Side-chain replacements in a minibinder against a methyltransferase DNA binding domain protein

The target is the methylated-DNA-[protein]-cysteine S-methyltransferase DNA binding domain-containing protein from unclassified Spirochaetota.

Target sequence: MPLVKVSNKSIGIAAFAEGGVIRELSVGGGGFADEYSEEDEGIYRQFRDYLDRKNFVFDLKLDLSILTPFQKIVFAELVKIPAGRTVTYRELASRVKGPGHARAVARAIAANPYPVVIPCHRVVGVNSLGGYSGGFEPVRDPVAGLIHKVRLLRHEGVNLPAFGAYPE

Starting binder: MSDLRRVARRLRAAYRRSAAASRSGSSDFGFSRDDLRAIFFDLAYYVMGLSKEETEREFKEFLKEL

Predicted structure:
Amino acid sequence: MPLVKVSNKSIGIAAFAEGGVIRELSVGGGGFADEYSEEDEGIYRQFRDYLDRKNFVFDLKLDLSILTPFQKIVFAELVKIPAGRTVTYRELASRVKGPGHARAVARAIAANPYPVVIPCHRVVGVNSLGGYSGGFEPVRDPVAGLIHKVRLLRHEGVNLPAFGAYPE
Amino acid sequence: MSDLRRVARRLRAAYRRSAAASRSGSSDFGFSRDDLRAIFFDLAYYVMGLSKEETEREFKEFLKEL
Repeated sequence: MPLVKVSNKSIGIAAFAEGGVIRELSVGGGGFADEYSEEDEGIYRQFRDYLDRKNFVFDLKLDLSILTPFQKIVFAELVKIPAGRTVTYRELASRVKGPGHARAVARAIAANPYPVVIPCHRVVGVNSLGGYSGGFEPVRDPVAGLIHKVRLLRHEGVNLPAFGAYPE
Repeated sequence: MSDLRRVARRLRAAYRRSAAASRSGSSDFGFSRDDLRAIFFDLAYYVMGLSKEETEREFKEFLKEL
């Protein structure tokens, strides 16, 4: 059972932490009451501030032992993308290994165990939200994933009018 | 196409919930129709491989039941 649950009307964040280190984190729909134990108050406050738009920057400890070496490299670049901004998969790949690695970057991002805190939602396709062609997979549920992605981007003030253009 | 109908149901449900949250005076923004278009097209065109014309037609039908 998550030890920290925080929501507004549209976005919910749930996390399990041990000794101040986040072990599990999920994002979903909101509308539930906040819940946390006193030892997790610092984690709670950062999520609450994010949902209240008071602060989009996290200073949280994550269990990185579950990440592959490539994920660690990709996620180090991801956390540099500020709220209200997006980059493309190709741009992010150029920061990691080079633009030809966009699919590998997308795969690493799709397996992100710490959404929101590691801001994978800020990476988009040139003409799409997620660039789902060719083996890129949001974990298990692409419908939920895209809904949450749009909610997070809107929450951070990103304008999405360019998506849906169809180069054929 | 049964996958697309399931997607459409889930997306409409999420849209209606977000619209209700916006009307209750929350500072949170609900989904716009542009947001729905972006999500629908990603799934139909890029993931499911519908043609552009099929995707446009299916999105038009999706909006009728919104």

Every structure and every effect on binding described here is a computer prediction, not a measurement.

Round 1. What happens when the binder's arginine 10 goes to tryptophan and its tyrosine 46 to threonine? Result: predicted affinity is much lower. In the parent, here the starting binder, Arg10 on the first helix forms a salt bridge with target Asp141 and leans on Val143, while Tyr46 on the second helix rests on target Ser128. Tryptophan lacks the charge and threonine the reach, but the variant cannot be placed reliably, so these are only possible causes.

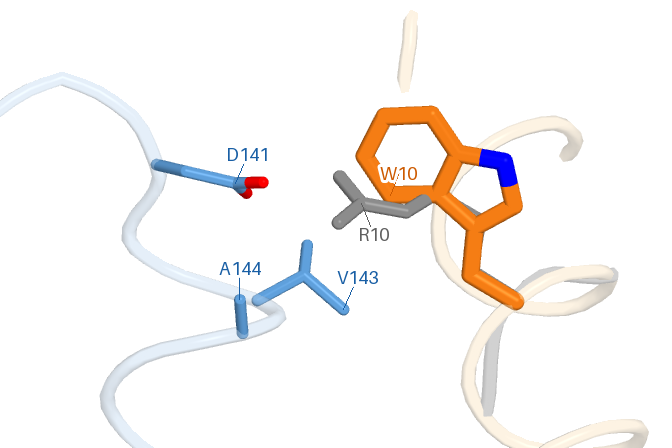
Arginine 10 to tryptophan, overlaid on the parent's pose near Asp141 and Val143, with the old side chain gray, the new one orange and target residues blue. These views use one predicted model apiece and draw its polar contacts as dashes; the text counts only contacts that most of the models share.

Round 2. How does the binder fare with phenylalanine 31 to tryptophan, in the loop after the first helix, and phenylalanine 41 to glutamine, in the second helix? Result: the pair gives a far lower predicted affinity. The parent's Phe31 lies against target Ile147 and Val150, and its Phe41 against target Tyr166. The larger ring may not fit, or the polar glutamine may be a poor substitute, but again no trustworthy pose emerges.

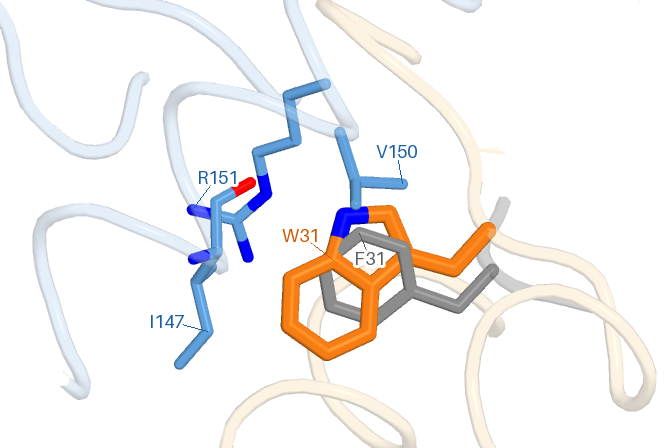
Phenylalanine 31 to tryptophan, overlaid on the parent's pose beside target Ile147, Val150 and Arg151.

Round 3. What about alanine 14 to methionine, in the first helix, with tyrosine 46 to phenylalanine? Result: predicted affinity is much lower than the parent's. Binder Ala14 touches target Ile147, where a longer side chain might be crowded, and Tyr46 gives up its hydroxyl near target Ser128. The variant's placement is too uncertain to tell which matters.

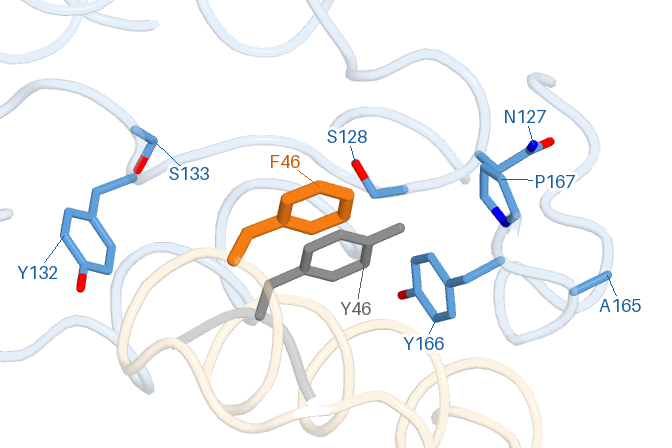
Tyrosine 46 to phenylalanine, with target residues including Ser128, Tyr132 and Tyr166.

Round 4. What comes of alanine 21 to glycine, serine 26 to glutamate, valine 47 to glutamine and glutamate 56 to arginine? Result: predicted affinity is about the same, and the parent stays. In the loop, Glu26 adds a salt bridge to target Lys9, which serine only touched. On the second helix, Gln47 loses valine's contact with target Tyr132, and Asp42 no longer nestles against target Leu129. Gly21 gives up a faint contact and Arg56 only grazes the target's tail, so small gains and losses may cancel.

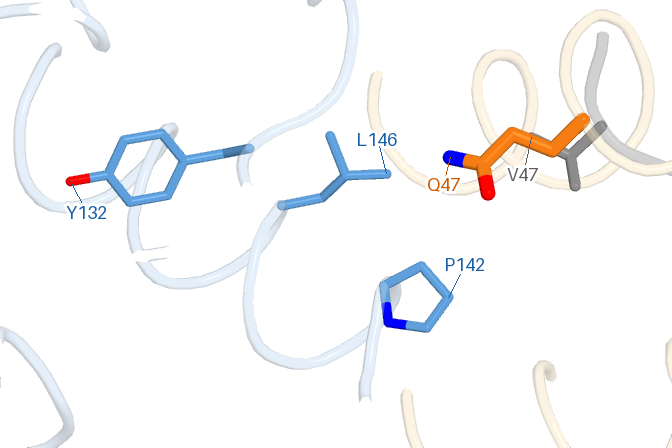
Valine 47 to glutamine near target Tyr132, Pro142 and Leu146.

Round 5. What follows from phenylalanine 31 to leucine and aspartate 42 to threonine? Result: predicted affinity is higher, and this variant becomes the parent. Leu31 keeps the contact with target Ile147 but lets go of Val150. Like the aspartate, Thr42 sits against target Ser128 and Leu129 and hydrogen-bonds to the Leu129 backbone. It trades a hydrogen bond to Gly130 for contact with Leu146. An uncharged side chain with a methyl group plausibly suits these leucines, though either replacement could be responsible.

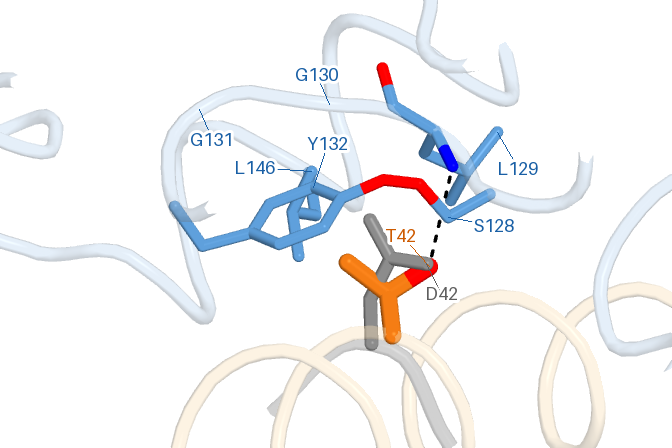
Aspartate 42 to threonine among target Ser128, Leu129, Gly130 and Leu146.

Round 6. How does the loop respond to serine 27 to glutamine and leucine 31 to asparagine? Result: the variant's predicted affinity is far lower. Gln27 only brushes target Arg53, where serine had no lasting partner. Asn31 loses leucine's hold on target Ile147, and binder Leu11 comes away from Val143. Asparagine is close to leucine in size but polar, which suggests that this spot needs a hydrophobic side chain.

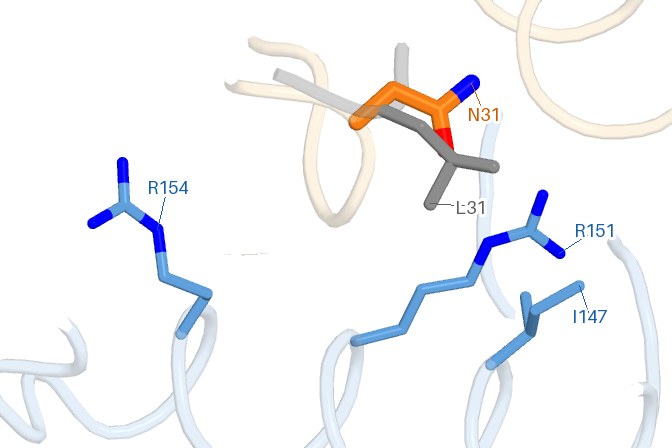
Leucine 31 to asparagine beside target Ile147, Arg151 and Arg154.

Round 7. What is the effect of valine 7 to tyrosine, arginine 10 to lysine, serine 26 to glutamate and serine 27 to leucine? Result: the new sequence has higher predicted affinity and takes over as the parent. On the first helix, Tyr7 covers target Pro142 as well as the Val143 that valine reached, and Lys10 preserves the salt bridge to Asp141. In the loop, Leu27 settles against target Ser10 and Arg151, while Glu26 hardly meets Lys9. The added nonpolar contact at 7 and 27 is a likely explanation, although neither is tested alone.

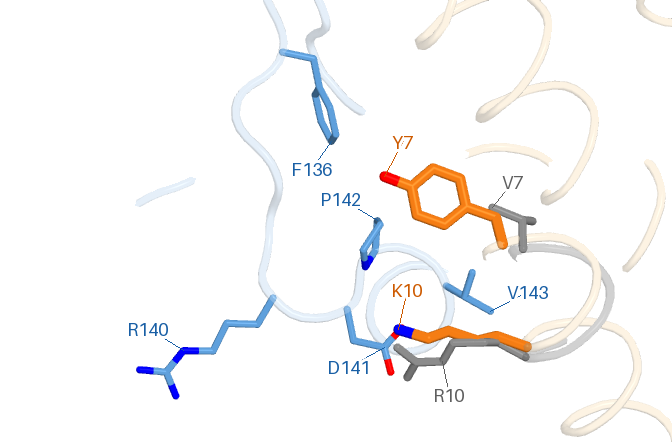
Arginine 10 to lysine and valine 7 to tyrosine, facing target Asp141, Pro142 and Val143.

Round 8. Where do phenylalanine 29 to glutamate and tyrosine 45 to methionine lead? Result: predicted affinity is higher, so both are carried forward. The loop's Phe29 lay against target Arg151 and Arg154, and Glu29 instead forms a salt bridge with Arg154. On the second helix, Met45 abandons tyrosine's contacts with target Tyr166 and Pro167, and binder Phe41, Lys52 and Glu56 also leave Tyr166. Pairing with the arginine may be worth more than these contacts on the target's tail.

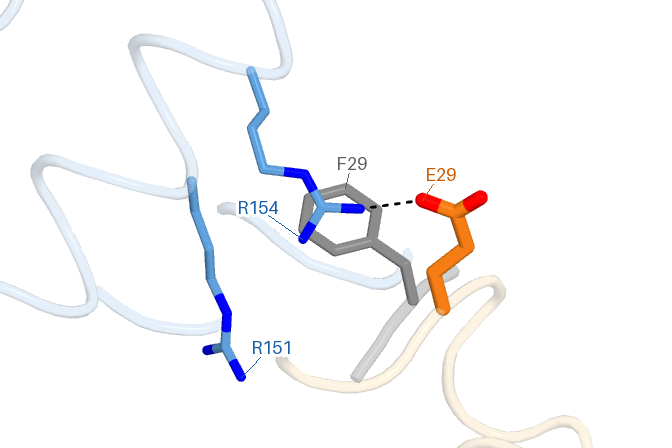
Phenylalanine 29 to glutamate next to target Arg151 and Arg154.

Round 9. What do arginine 33 to glutamate, in the second helix, and leucine 50 to methionine, in the following loop, do? Result: predicted affinity is essentially unchanged, and neither is kept. Neither position holds a steady contact with the target, before or after. The salt bridge from binder Lys10 to target Asp141 disappears without an evident cost.

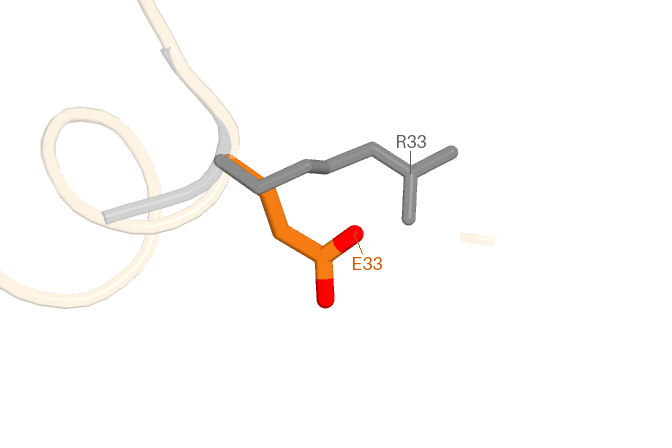
Arginine 33 to glutamate, with no target residue near enough to draw.

Round 10. What happens with tyrosine 7 to phenylalanine, lysine 10 to asparagine, leucine 31 to valine and serine 32 to aspartate? Result: together they give a much lower predicted affinity. Phe7 and Val31 keep their predecessors' partners, and Asp32 gains a salt bridge to target Arg154, but Asn10 cannot supply one to Asp141. The binder shifts, and its Gly25, Leu27 and Asp28 lose their links to target Lys9 and Ser10. Since the Asp141 bridge vanished harmlessly in round 9, the shift and the loosened loop may matter more.

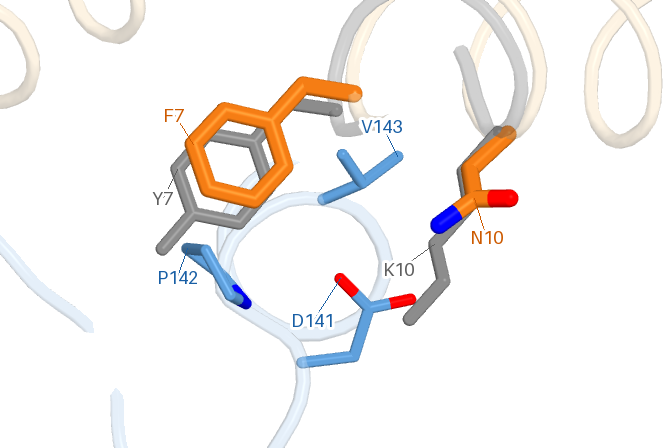
Tyrosine 7 to phenylalanine and lysine 10 to asparagine, by target Asp141, Pro142 and Val143.

Round 11. How about aspartate 34 to glutamate, in the second helix, with leucine 50 to methionine? Result: predicted affinity stays about level, and the parent is retained. Asp34 has no steady partner in the parent, and the longer Glu34 only skims target Arg154. Met50 again makes no lasting contact, so the interface has little reason to change.

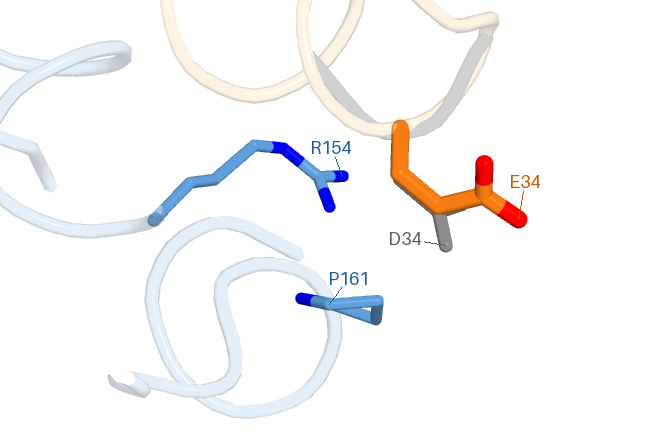
Aspartate 34 to glutamate near target Arg154 and Pro161.

Round 12. What do threonine 42 to tryptophan and tyrosine 46 to leucine bring to the second helix? Result: predicted affinity is lower. Trp42 still touches target Leu146 but loses Ser128 and Leu129, along with the backbone hydrogen bond. Leu46 makes only glancing contacts, where tyrosine rested on target Ser128 and Gly130. This target loop appears to prefer a small hydrogen-bonding side chain with a tyrosine alongside.

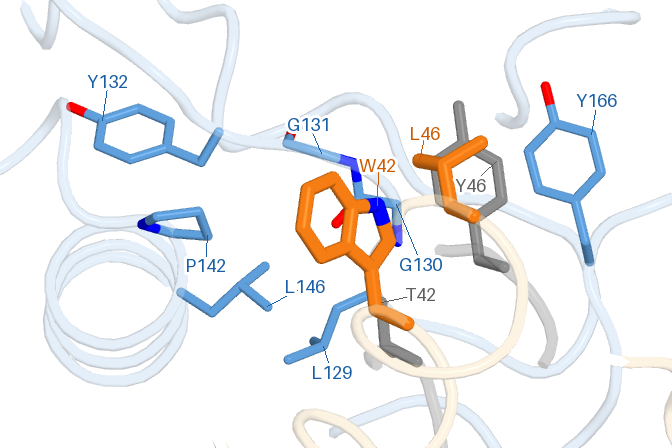
Threonine 42 to tryptophan and tyrosine 46 to leucine, with target Leu129, Gly130, Tyr132 and Leu146.

Round 13. What follows from glutamate 26 to lysine, aspartate 28 to glycine, glutamate 29 to lysine and aspartate 35 to threonine? Result: predicted affinity ends up far lower. Binder Asp28 paired with target Lys9, and Glu29 and Asp35 with Arg154. All of those salt bridges go, though Thr35 still touches target Val150. The new lysines sit near positive target residues, so lost attraction and added repulsion probably both contribute.

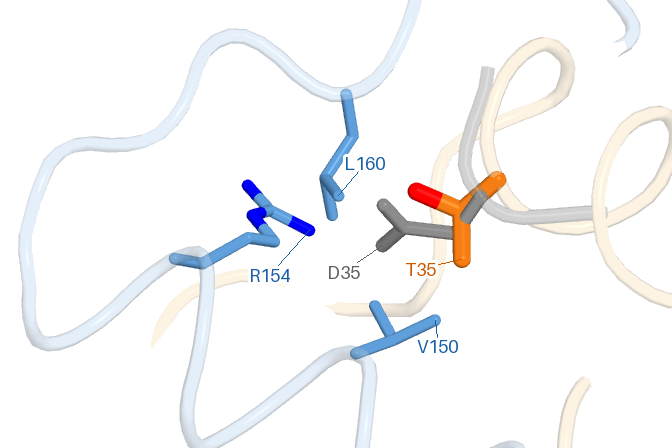
Aspartate 35 to threonine beside target Val150, Arg154 and Leu160.

Round 14. How does the binder take alanine 19 to valine, serine 22 to alanine, glycine 30 to alanine and aspartate 34 to glutamate? Result: predicted affinity is higher, making this the new parent. Glu34 now lies against target Pro161, though the same replacement brought no gain in round 11. Val19 and Ala22 in the first helix make no steady target contact, and Ala30 loses glycine's faint touch on Arg154. The contacts explain little here. The alanines may steady the helix and stiffen the loop.

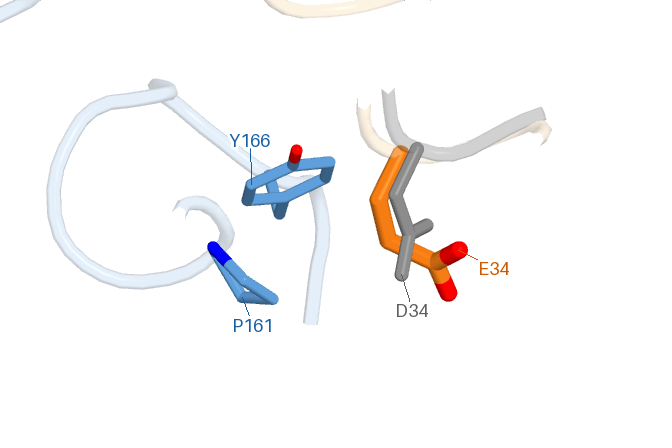
Aspartate 34 to glutamate with target Pro161 and Tyr166.

Round 15. What comes of lysine 10 to histidine, alanine 14 to tyrosine, leucine 27 to valine and leucine 31 to lysine? Result: this variant has much lower predicted affinity. Tyr14 reaches target Ile147 and Arg151 where alanine hardly touched, but His10 loses the Asp141 salt bridge and Val27 loses Ser10 and Arg151. Lys31 leaves Ile147 and, despite a hydrogen bond to target Asn159, puts a positive charge beside Arg154. Binder Glu34 picks up that arginine, but Glu29 releases it and the loop detaches from Lys9, which probably outweighs the gains.

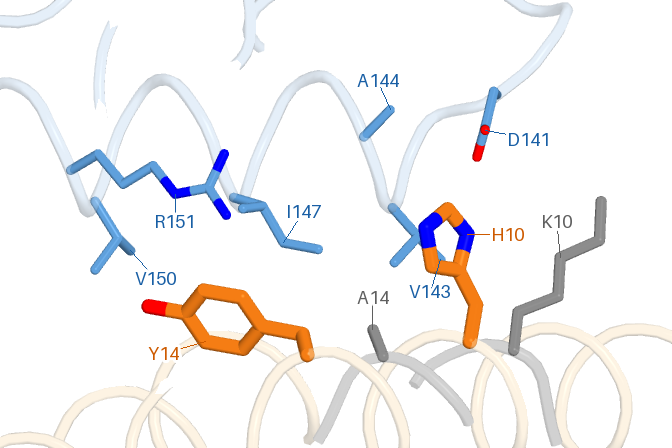
Lysine 10 to histidine and alanine 14 to tyrosine, near target Asp141, Val143, Ile147 and Arg151.

Round 16. What is the effect of serine 24 to arginine, in the first helix, and glutamate 61 to alanine, in the third? Result: predicted affinity hardly moves, and the parent stands. Neither position engages the target in either form. A new backbone hydrogen bond between binder Glu29 and target Arg151 brings no apparent benefit.

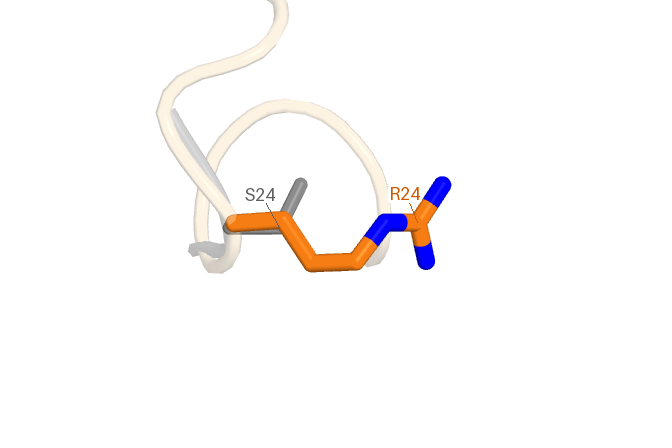
Serine 24 to arginine, with no target residue within drawing range.

The best design is the one from round 14, which also carries the replacements of rounds 5, 7 and 8. Its modelled interface is confident, and its predicted affinity is much higher than the starting binder's.

Final binder: MSDLRRYARKLRAAYRRSVAAARSGELDEALSREDLRAIFFTLAMYVMGLSKEETEREFKEFLKEL

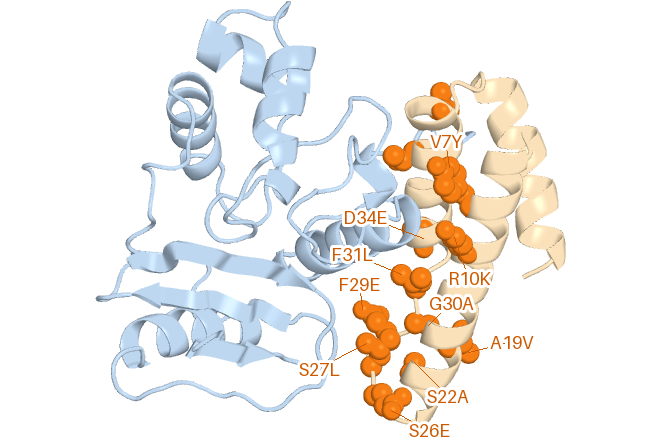
The final complex, with the target pale blue, the binder pale orange and side chains that differ from the start as orange spheres.

The predictions favor a binder that covers the target's hydrophobic helix face, from Pro142 and Val143 through Leu146 and Ile147 to Val150. Binder Tyr7, Leu11, Leu31, Ile39 and Leu43 do this, with Lys10 meeting target Asp141 at the edge. Near target Ser128 and Leu129, they favor a small hydrogen-bonding threonine at 42 and tyrosine at 46. Facing target Lys9 and Arg154, they favor acidic side chains at 28, 29 and 35, with leucine at 27 against Ser10 and Arg151.

Because the replacements come in groups, the warnings apply to combinations. The predictions disfavor variants that put a polar or charged residue at 31, tryptophan at 31 or 42, or large side chains at 14, as well as those that replace Tyr46 or strip the loop of its negative charge. Positions 24, 33, 50 and 61, which make no steady target contact, appear to tolerate change.